The target is a PEP-CTERM protein-sorting domain-containing protein from the bacterial family Oxalobacteraceae. The site is a patch of beta strands and adjoining loops, and the binder is a 120-residue nanobody that reaches it with its three binding loops, CDR1, CDR2 and CDR3.

Target sequence: MKLKSLLMTVLVASAGMMVNAAQAVNLSTASTPTFVTDGQGGFNSVFGNVFASSTTGDTFNDKYFFNFNTGVDSSASLTSTYLKSSYVKDLLITGFSLTQIDPVTKAHLASFGGVNETASTAHPKDSWSLTSYGLTSGSYFLEVDGKVVGNGGGTYAVDMTVSPVPEPEAYAMLLGGLGLIGFAARRRKAARA

Starting nanobody: EVQLVESGGGLVQPGGSLTLSCAASGSLFFLYVMAWYRQAPGKKRELVAEIGGGGHASYMDSVKGRFTISRDNAKNSVYLQMNSLRAEDTAVYYCAAKEHTPDGREIYHWGQGTLVTVSS

The two are predicted to dock like this:
């Protein structure tokens, strides 16, 4: 009920952001999204943020924290709103990344960058993807960086899917089984000799 | 469709305090800009306060320093703490949720309203 919850929030919420002489306010958030089973052994989550018109001109570095209890492949896509009638962005997304952290020391252990797939200026909707194969079990955060540029604010959403990869234990049992079969065959051949 | 239910309205004396609550049903609450509007008899509806998904709030000038909007995304709820109430704060208060469509339109969802009366 106490300090542990505050420490989690403080460590994440205070990502060291200080507004010095800058005209923009940092709107950064931190949260832990919920993953639900997709019924096929994988998990899905949708998360994101919405910004009011009062925040136009401000920046954000939103972080989404989660843990993987097994190795996984992951796929995430990010989209944002834009005003179609004037072809004006609501948000300018400048970064989309996944970082593995040590949950005790908070050290960054690995980092994976997203790909900006936003069409050229004709349709200025942000579109980013981030696909990572063979992620090890551990603690991670996904980060969305950007700026509110639309006069009515704006919204982004991330659709993320994670799929467990085969456990090394399963491969060991398979290899062990094949080894036993080969060993038995050798013993039969050697006995005839 | 998101549905919004306000509560906490009532009769209060000038200088008193009241907390309004709004419970939202539906998914993806964190992607709505939440707001409180009010409408006094014979007046047009006006924005009192609004709060983005990450908790950044803004207020109309006449309530700054007296009212505080907050949200709890885990409980799908938004609150308006109203302190130092004045007679001119008497109104029906409406919870609102705003979303952006992918093509940039704004869609508003409204609660039924809760009456706040400030009277001696």
């Amino acid at each position: 009920m106490k300090l542990k919850s505050l420490l989690m929030t403080v460590l994440v919420a205070s990502a060291g952001m200080m507004v010095n002489a800058a005209q923009a306010v940092n709107l950064s958030t931190a949260s832990t999204p919920t993953f639900v089973t997709d019924g096929q052994g994988g998990f899905n989550s949708v998360f994101g943020n919405v910004f009011a018109s009062s925040t136009t001109g401000d920046t954000f570095n939103d972080k989404y924290f989660f843990n993987f209890n097994t190795g996984v492949d992951s796929s995430a896509s990010l989209t944002s709103t834009y005003l179609k009638s004037s072809y004006v962005k609501d948000l300018l997304i400048t970064g989309f990344s996944l970082t593995q952290i040590d949950p005790v020391t908070k050290a960054h252990l690995a980092s994976f960058g997203g790909v900006n797939e936003t069409a050229s200026t004709a349709h200025p909707k942000d579109s980013w993807s981030l696909t990572s194969y063979g992620l090890t079990s551990g603690s991670y955060f996904l980060e969305v960086d950007g700026k509110v540029v639309g006069n009515g604010g704006g919204t982004y959403a991330v659709d993320m899917t994670v799929s467990p990869v085969p456990e090394p234990e399963a491969y060991a049992m398979l290899l062990g089984g094949l080894g036993l079969i080969g060993f038995a065959a050798r013993r039969r051949k050697a006995a005839r000799a | 469709e998101v549905q919004l239910v306000e509560s906490g309205g009532g009769l209060v004396q000038p200088g008193g305090s009241l907390t309004l609550s709004c419970a939202a049903s539906g998914s993806l609450f964190f992607l709505y800009v939440m707001a409180w509007y009010r409408q006094a008899p014979g007046k047009k509806r006006e924005l009192v306060a609004e709060i983005g998904g990450g908790g950044h709030a803004s207020y109309m000038d006449s309530v700054k320093g007296r009212f505080t909007i907050s949200r709890d995304n885990a409980k799908n709820s938004v609150y308006l703490q109203m302190n130092s109430l004045r007679a001119e704060d008497t109104a029906v208060y409406y919870c609102a949720a705003k979303e952006h469509t992918p093509d940039g339109r704004e869609i508003y969802h409204w609660g039924q309203g809760t009456l706040v009366t400030v009277s001696s």

All structures here, and all verdicts on whether binding rises, falls or holds, are computed rather than measured. Residues are numbered sequentially along each chain, with no antibody numbering scheme. Each round mutates the template, meaning the best nanobody so far.

The first round tries Glu106Thr in CDR3, where the glutamate only grazes target Gly152. Modelled against the target, the variant shows essentially no change in affinity, and the template stays. The threonine finds no steady partner, while binder Glu50 gains a hydrogen bond to target Ser54. The glutamate at 106 probably contributes little in this template.

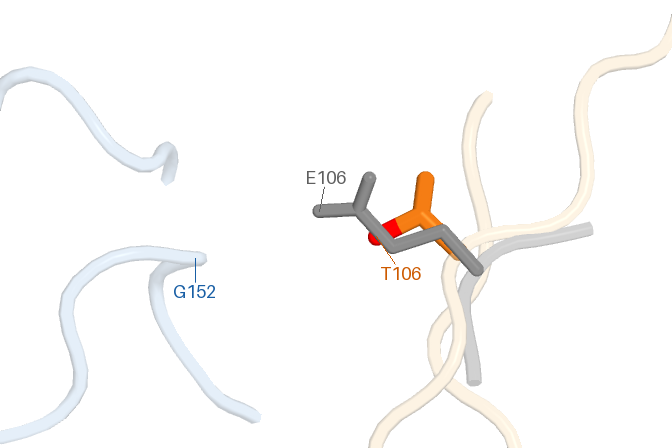
Glu106Thr near target Gly152, with the old side chain in gray, the new one in orange and the target in blue. Here and below, any dashes link polar atoms that lie close in one sampled model; the description keeps to bonds found in a majority of the models.

Next comes Leu28Val/Asp103Ser. In CDR1, Leu28 brushes target Val46; in CDR3, Asp103 rests against target Lys84 and shares a backbone hydrogen bond with it. Our model suggests that the pair severely hinders recognition of the target. No reliable bound arrangement emerges, so there are no new contacts to read, and neither mutation can be singled out.

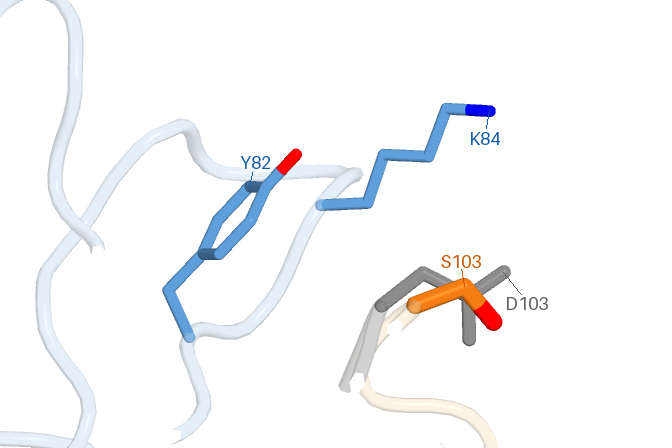
Asp103Ser, shown with target Tyr82 and Lys84.

Round three is Ser58Met/His100Phe. Ser58 in CDR2 lightly touches target Ser54. His100 in CDR3 nestles against target Thr81, Gly154 and Thr155, hydrogen bonding to Thr155 and the Gly152 backbone. Placed in the template, these mutations shift predicted binding sharply for the worse. The methionine leans on target Ser54, the phenylalanine lies against target Val50 and Gly152 through Thr155, and the nanobody changes position. A phenyl ring lacks histidine's hydrogen-bonding nitrogens, a plausible cause, though the methionine may share the blame.

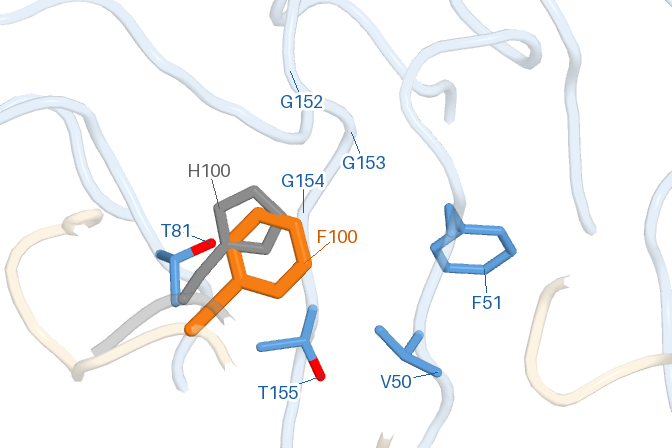
His100Phe among target Val50, Phe51, Thr81 and Gly152 through Thr155.

Gly52Leu/Glu106Tyr changes a CDR2 glycine that skims target Val50, along with the CDR3 glutamate near target Gly152. The expected effect on affinity is strongly detrimental. The model cannot place this variant with confidence. Both replacements add bulk, so crowding at either position is a possible reason.

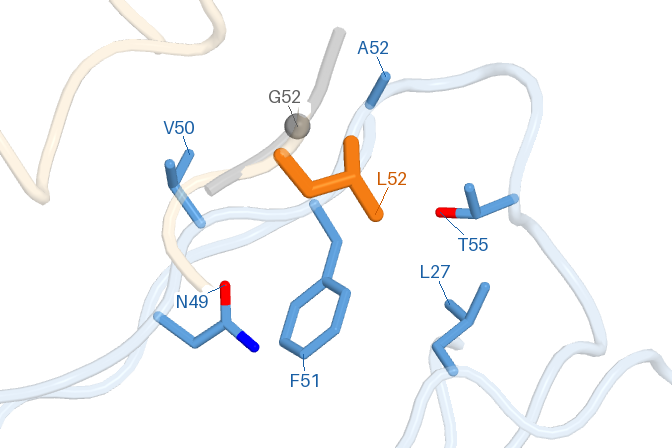
Gly52Leu, with target Leu27, Asn49 through Ala52, and Thr55.

Pro102Val replaces a CDR3 proline in faint contact with target Thr81 and Tyr82. For predicted binding, the mutation is neutral, and it is not carried forward. Valine touches the same residues just as lightly, which suggests that the loop does not depend on proline's rigid ring.

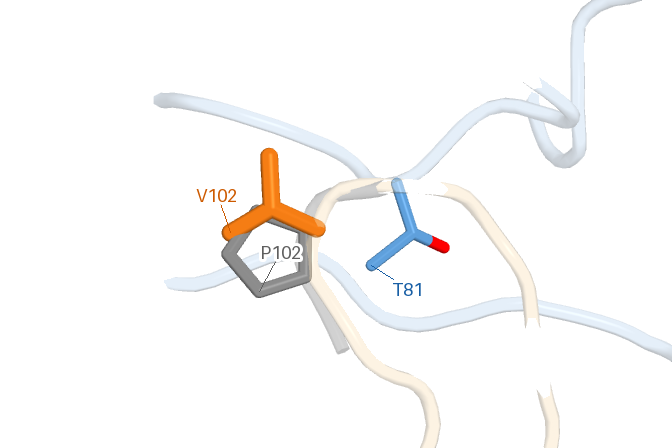
Pro102Val beside target Thr81.

Round six tests Phe30Tyr in CDR1, where the phenylalanine lies across target Phe47 and Gly48. In silico, this should lower affinity for the target. Tyrosine keeps those contacts and adds a hydrogen bond to the backbone of target Val46, so the contacts alone do not explain the loss. Perhaps the new bond fails to repay the cost of stripping water from the hydroxyl.

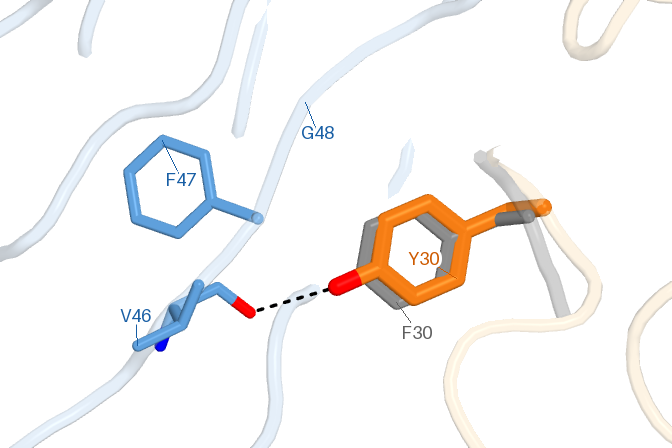
Phe30Tyr alongside target Val46, Phe47 and Gly48.

In Leu31Tyr/Asp103Thr, the CDR1 leucine starts out against target Gly48 and Asn49, and the CDR3 aspartate against target Lys84. The variant shows a computed loss in affinity. Tyrosine sits on target Thr155 instead, and binder His100 loses its hydrogen bond to that residue. The new threonine merely brushes target Leu83, with the backbone link to Lys84 gone. Either lost bond could account for the decline.

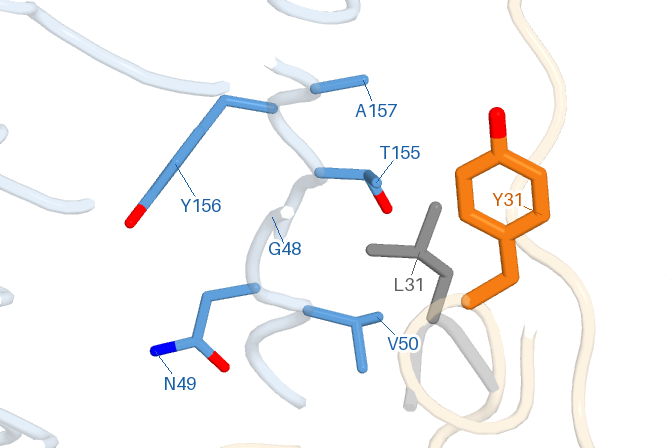
Leu31Tyr, with target Gly48 through Val50 and Thr155 through Ala157.

Thr101Pro/Asp103Ile alters two CDR3 residues, the threonine that glances off target Thr81 and the aspartate paired with target Lys84. Our model suggests that this greatly impairs recognition, and it offers no trustworthy complex. Proline and the beta-branched isoleucine both restrict the backbone, so either might distort the loop that presents binder His100.

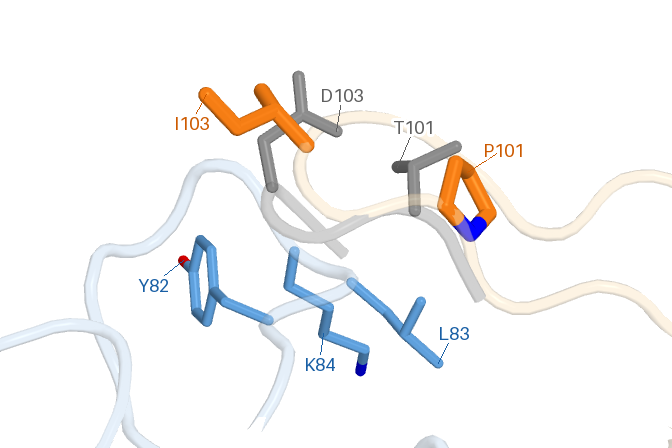
Thr101Pro/Asp103Ile near target Tyr82, Leu83 and Lys84.

Round nine makes Gly54Asn in CDR2, at a glycine whose backbone hydrogen bonds to target Asn49. In the template, it shifts modelled binding very unfavorably, leaving no dependable binding geometry. Glycine allows close approaches and backbone angles that most residues do not, and this turn may need that freedom.

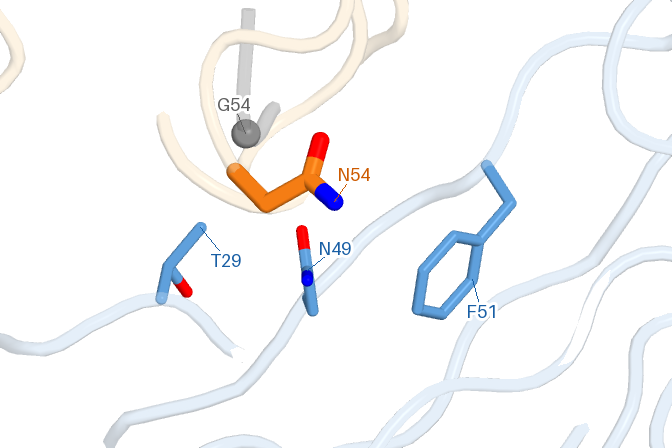
Gly54Asn, shown with target Thr29, Asn49 and Phe51.

Lys98Asp reverses a charge near the base of CDR3, where the lysine just reaches target Gly152. The predicted effect on affinity is highly detrimental. Without a credible complex the reason is uncertain, but a short, negative side chain cannot donate hydrogen bonds as lysine can, and it might unsettle an already acidic loop.

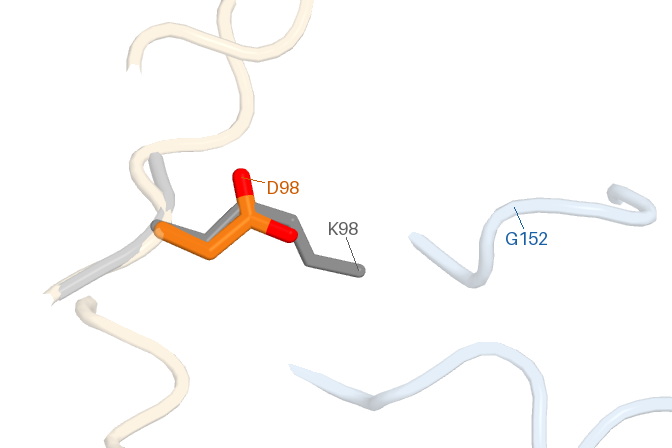
Lys98Asp overlaid on the template's pose, with target Gly152.

Glu50His swaps the glutamate at the start of CDR2, which lies against target Ala52. For binding, the mutation is predicted to be very damaging, and the nanobody's placement becomes uncertain. A rigid ring may fit poorly where a flexible acid meets this target loop.

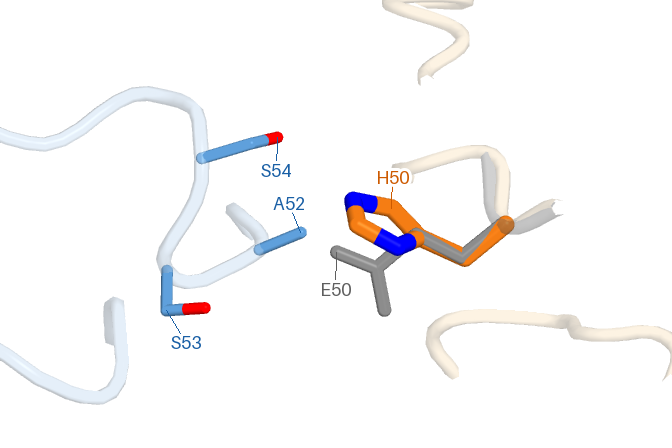
Glu50His overlaid on the template's pose, with target Ala52, Ser53 and Ser54.

Phe30Trp/Ser58Leu revisits the CDR1 ring on target Phe47 and Gly48 and the CDR2 serine beside target Ser54. In silico, the pair should lower affinity a great deal. No convincing complex forms. Tryptophan may be too large, or leucine too greasy for its polar neighbor, but this round cannot separate the two.

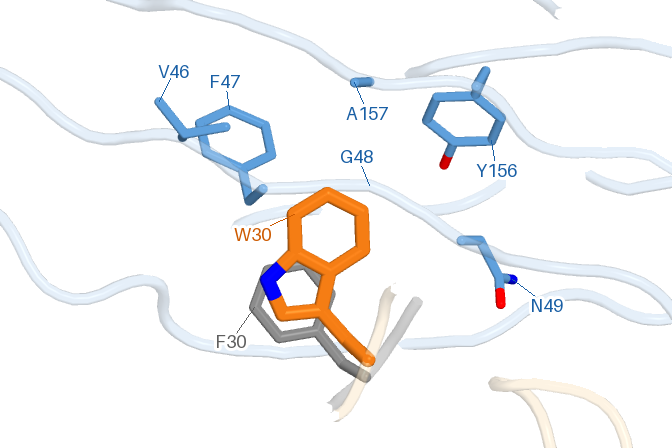
Phe30Trp among target Val46 through Asn49, Tyr156 and Ala157.

Round thirteen brings Tyr32Lys/Pro102Ser. The CDR1 tyrosine grazes target Val50, as the CDR3 proline does target Thr81 and Tyr82. Modelled against the target, the variant shows a gain in affinity and becomes the template. Both new residues remain peripheral, lysine near target Val50 and serine near target Tyr82 and Lys125. Binder Lys98, however, now hydrogen bonds to the backbone of target Gly152. The benefit may therefore be indirect, through a small adjustment of CDR3, and neither mutation can claim it alone.

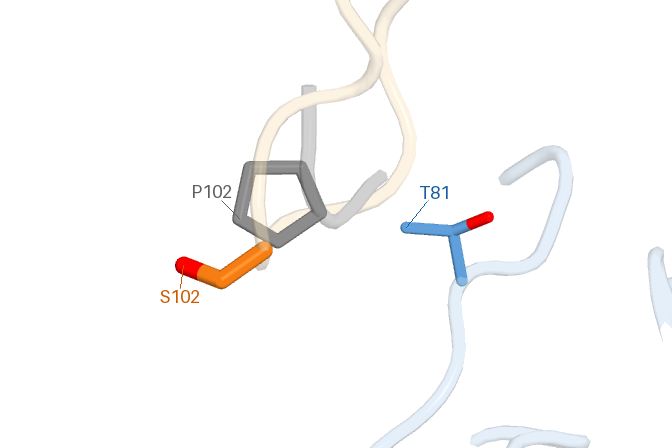
Pro102Ser beside target Thr81.

Lys32Phe changes the newly installed CDR1 lysine, with its slight contact to target Val50. Our model suggests that this enhances recognition, and the variant takes over as template. Phenylalanine touches that valine just as faintly, so direct contact does not explain the gain. Elsewhere, binder His100 settles against target Gly153 and Thr155, hinting that the new ring helps position CDR3. Binder Glu106 also comes close to target Asp90, a potentially repulsive pairing.

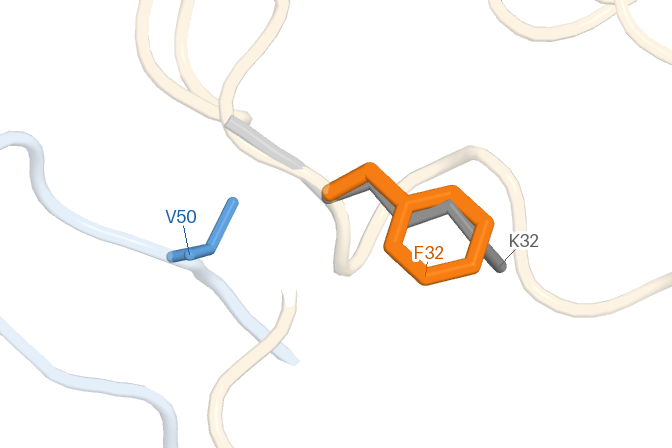
Lys32Phe next to target Val50.

Val33Met/Ser58Leu replaces a CDR1 valine seated on target Val50 and Ala52, and the CDR2 serine, which in this template hydrogen bonds to target Ser54. Together they shift predicted binding steeply downward, and the template stays. Methionine keeps only target Ala52, while leucine contacts target Ser54 without the hydrogen bond. Binder His100 also loses its close fit with target Thr155. New hydrogen bonds, from binder Glu50 to the target Ser53 backbone and from the binder Asp103 backbone to target Tyr82, apparently cannot compensate.

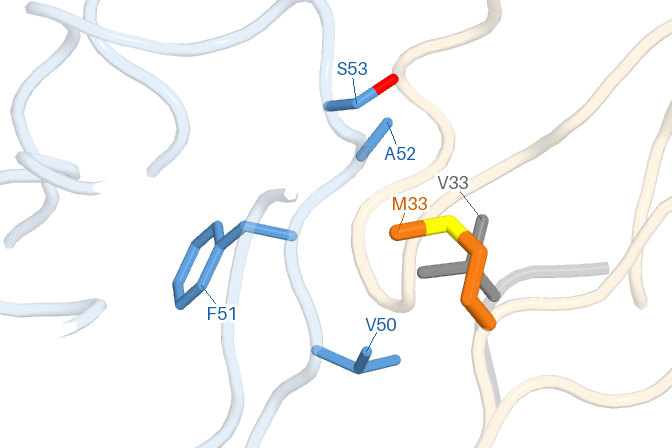
Val33Met, with target Val50, Phe51, Ala52 and Ser53.

The best design overall is the round fourteen template, which differs from the start by Tyr32Phe/Pro102Ser. Its predicted binding is far better than the starting nanobody's, and its interface is modelled with confidence.

Final nanobody: EVQLVESGGGLVQPGGSLTLSCAASGSLFFLFVMAWYRQAPGKKRELVAEIGGGGHASYMDSVKGRFTISRDNAKNSVYLQMNSLRAEDTAVYYCAAKEHTSDGREIYHWGQGTLVTVSS

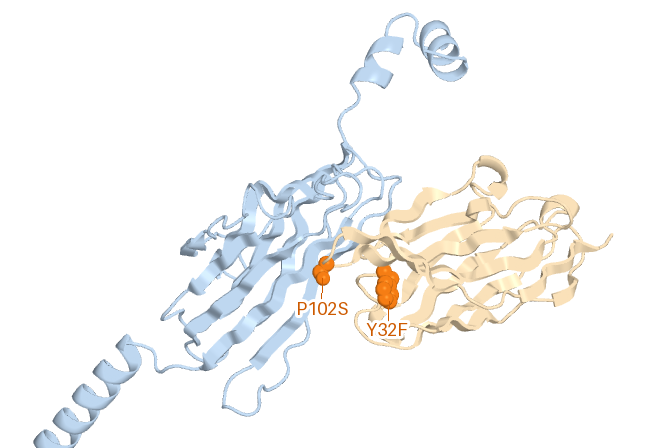
The whole final complex, with the target in pale blue, the binder in pale orange and the side chains from Tyr32Phe/Pro102Ser as orange spheres.

The predictions favor a binder that combines snug hydrophobic contacts with hydrogen bonds to the target's backbone. In CDR1, Phe30, Leu31 and Val33 cover the target stretch from Phe47 to Ala52. In CDR2, Gly53 and Gly54 bond through their backbones to target Val50 and Asn49, respectively. Binder His56 rests on target Leu27 and Thr55, and the binder's polar Glu50 and Ser58 engage target Ser54. In CDR3, Lys98 and His100 supply hydrogen bonds to the target's Gly152 to Thr155 segment, while binder Gly104 now makes the backbone link to target Lys84. At the margins, the favored binder has phenylalanine at 32 and serine at 102.

The predictions argue against a hydroxyl on the binder's ring at 30, histidine at 50, asparagine at 54 and a negative charge at 98. More tentatively, because these mutations came in pairs, they discourage extra bulk at 30, 31, 33, 52 and 58, and replacing binder His100 or Asp103. Here they reward keeping the main contacts intact and tuning the residues beside them.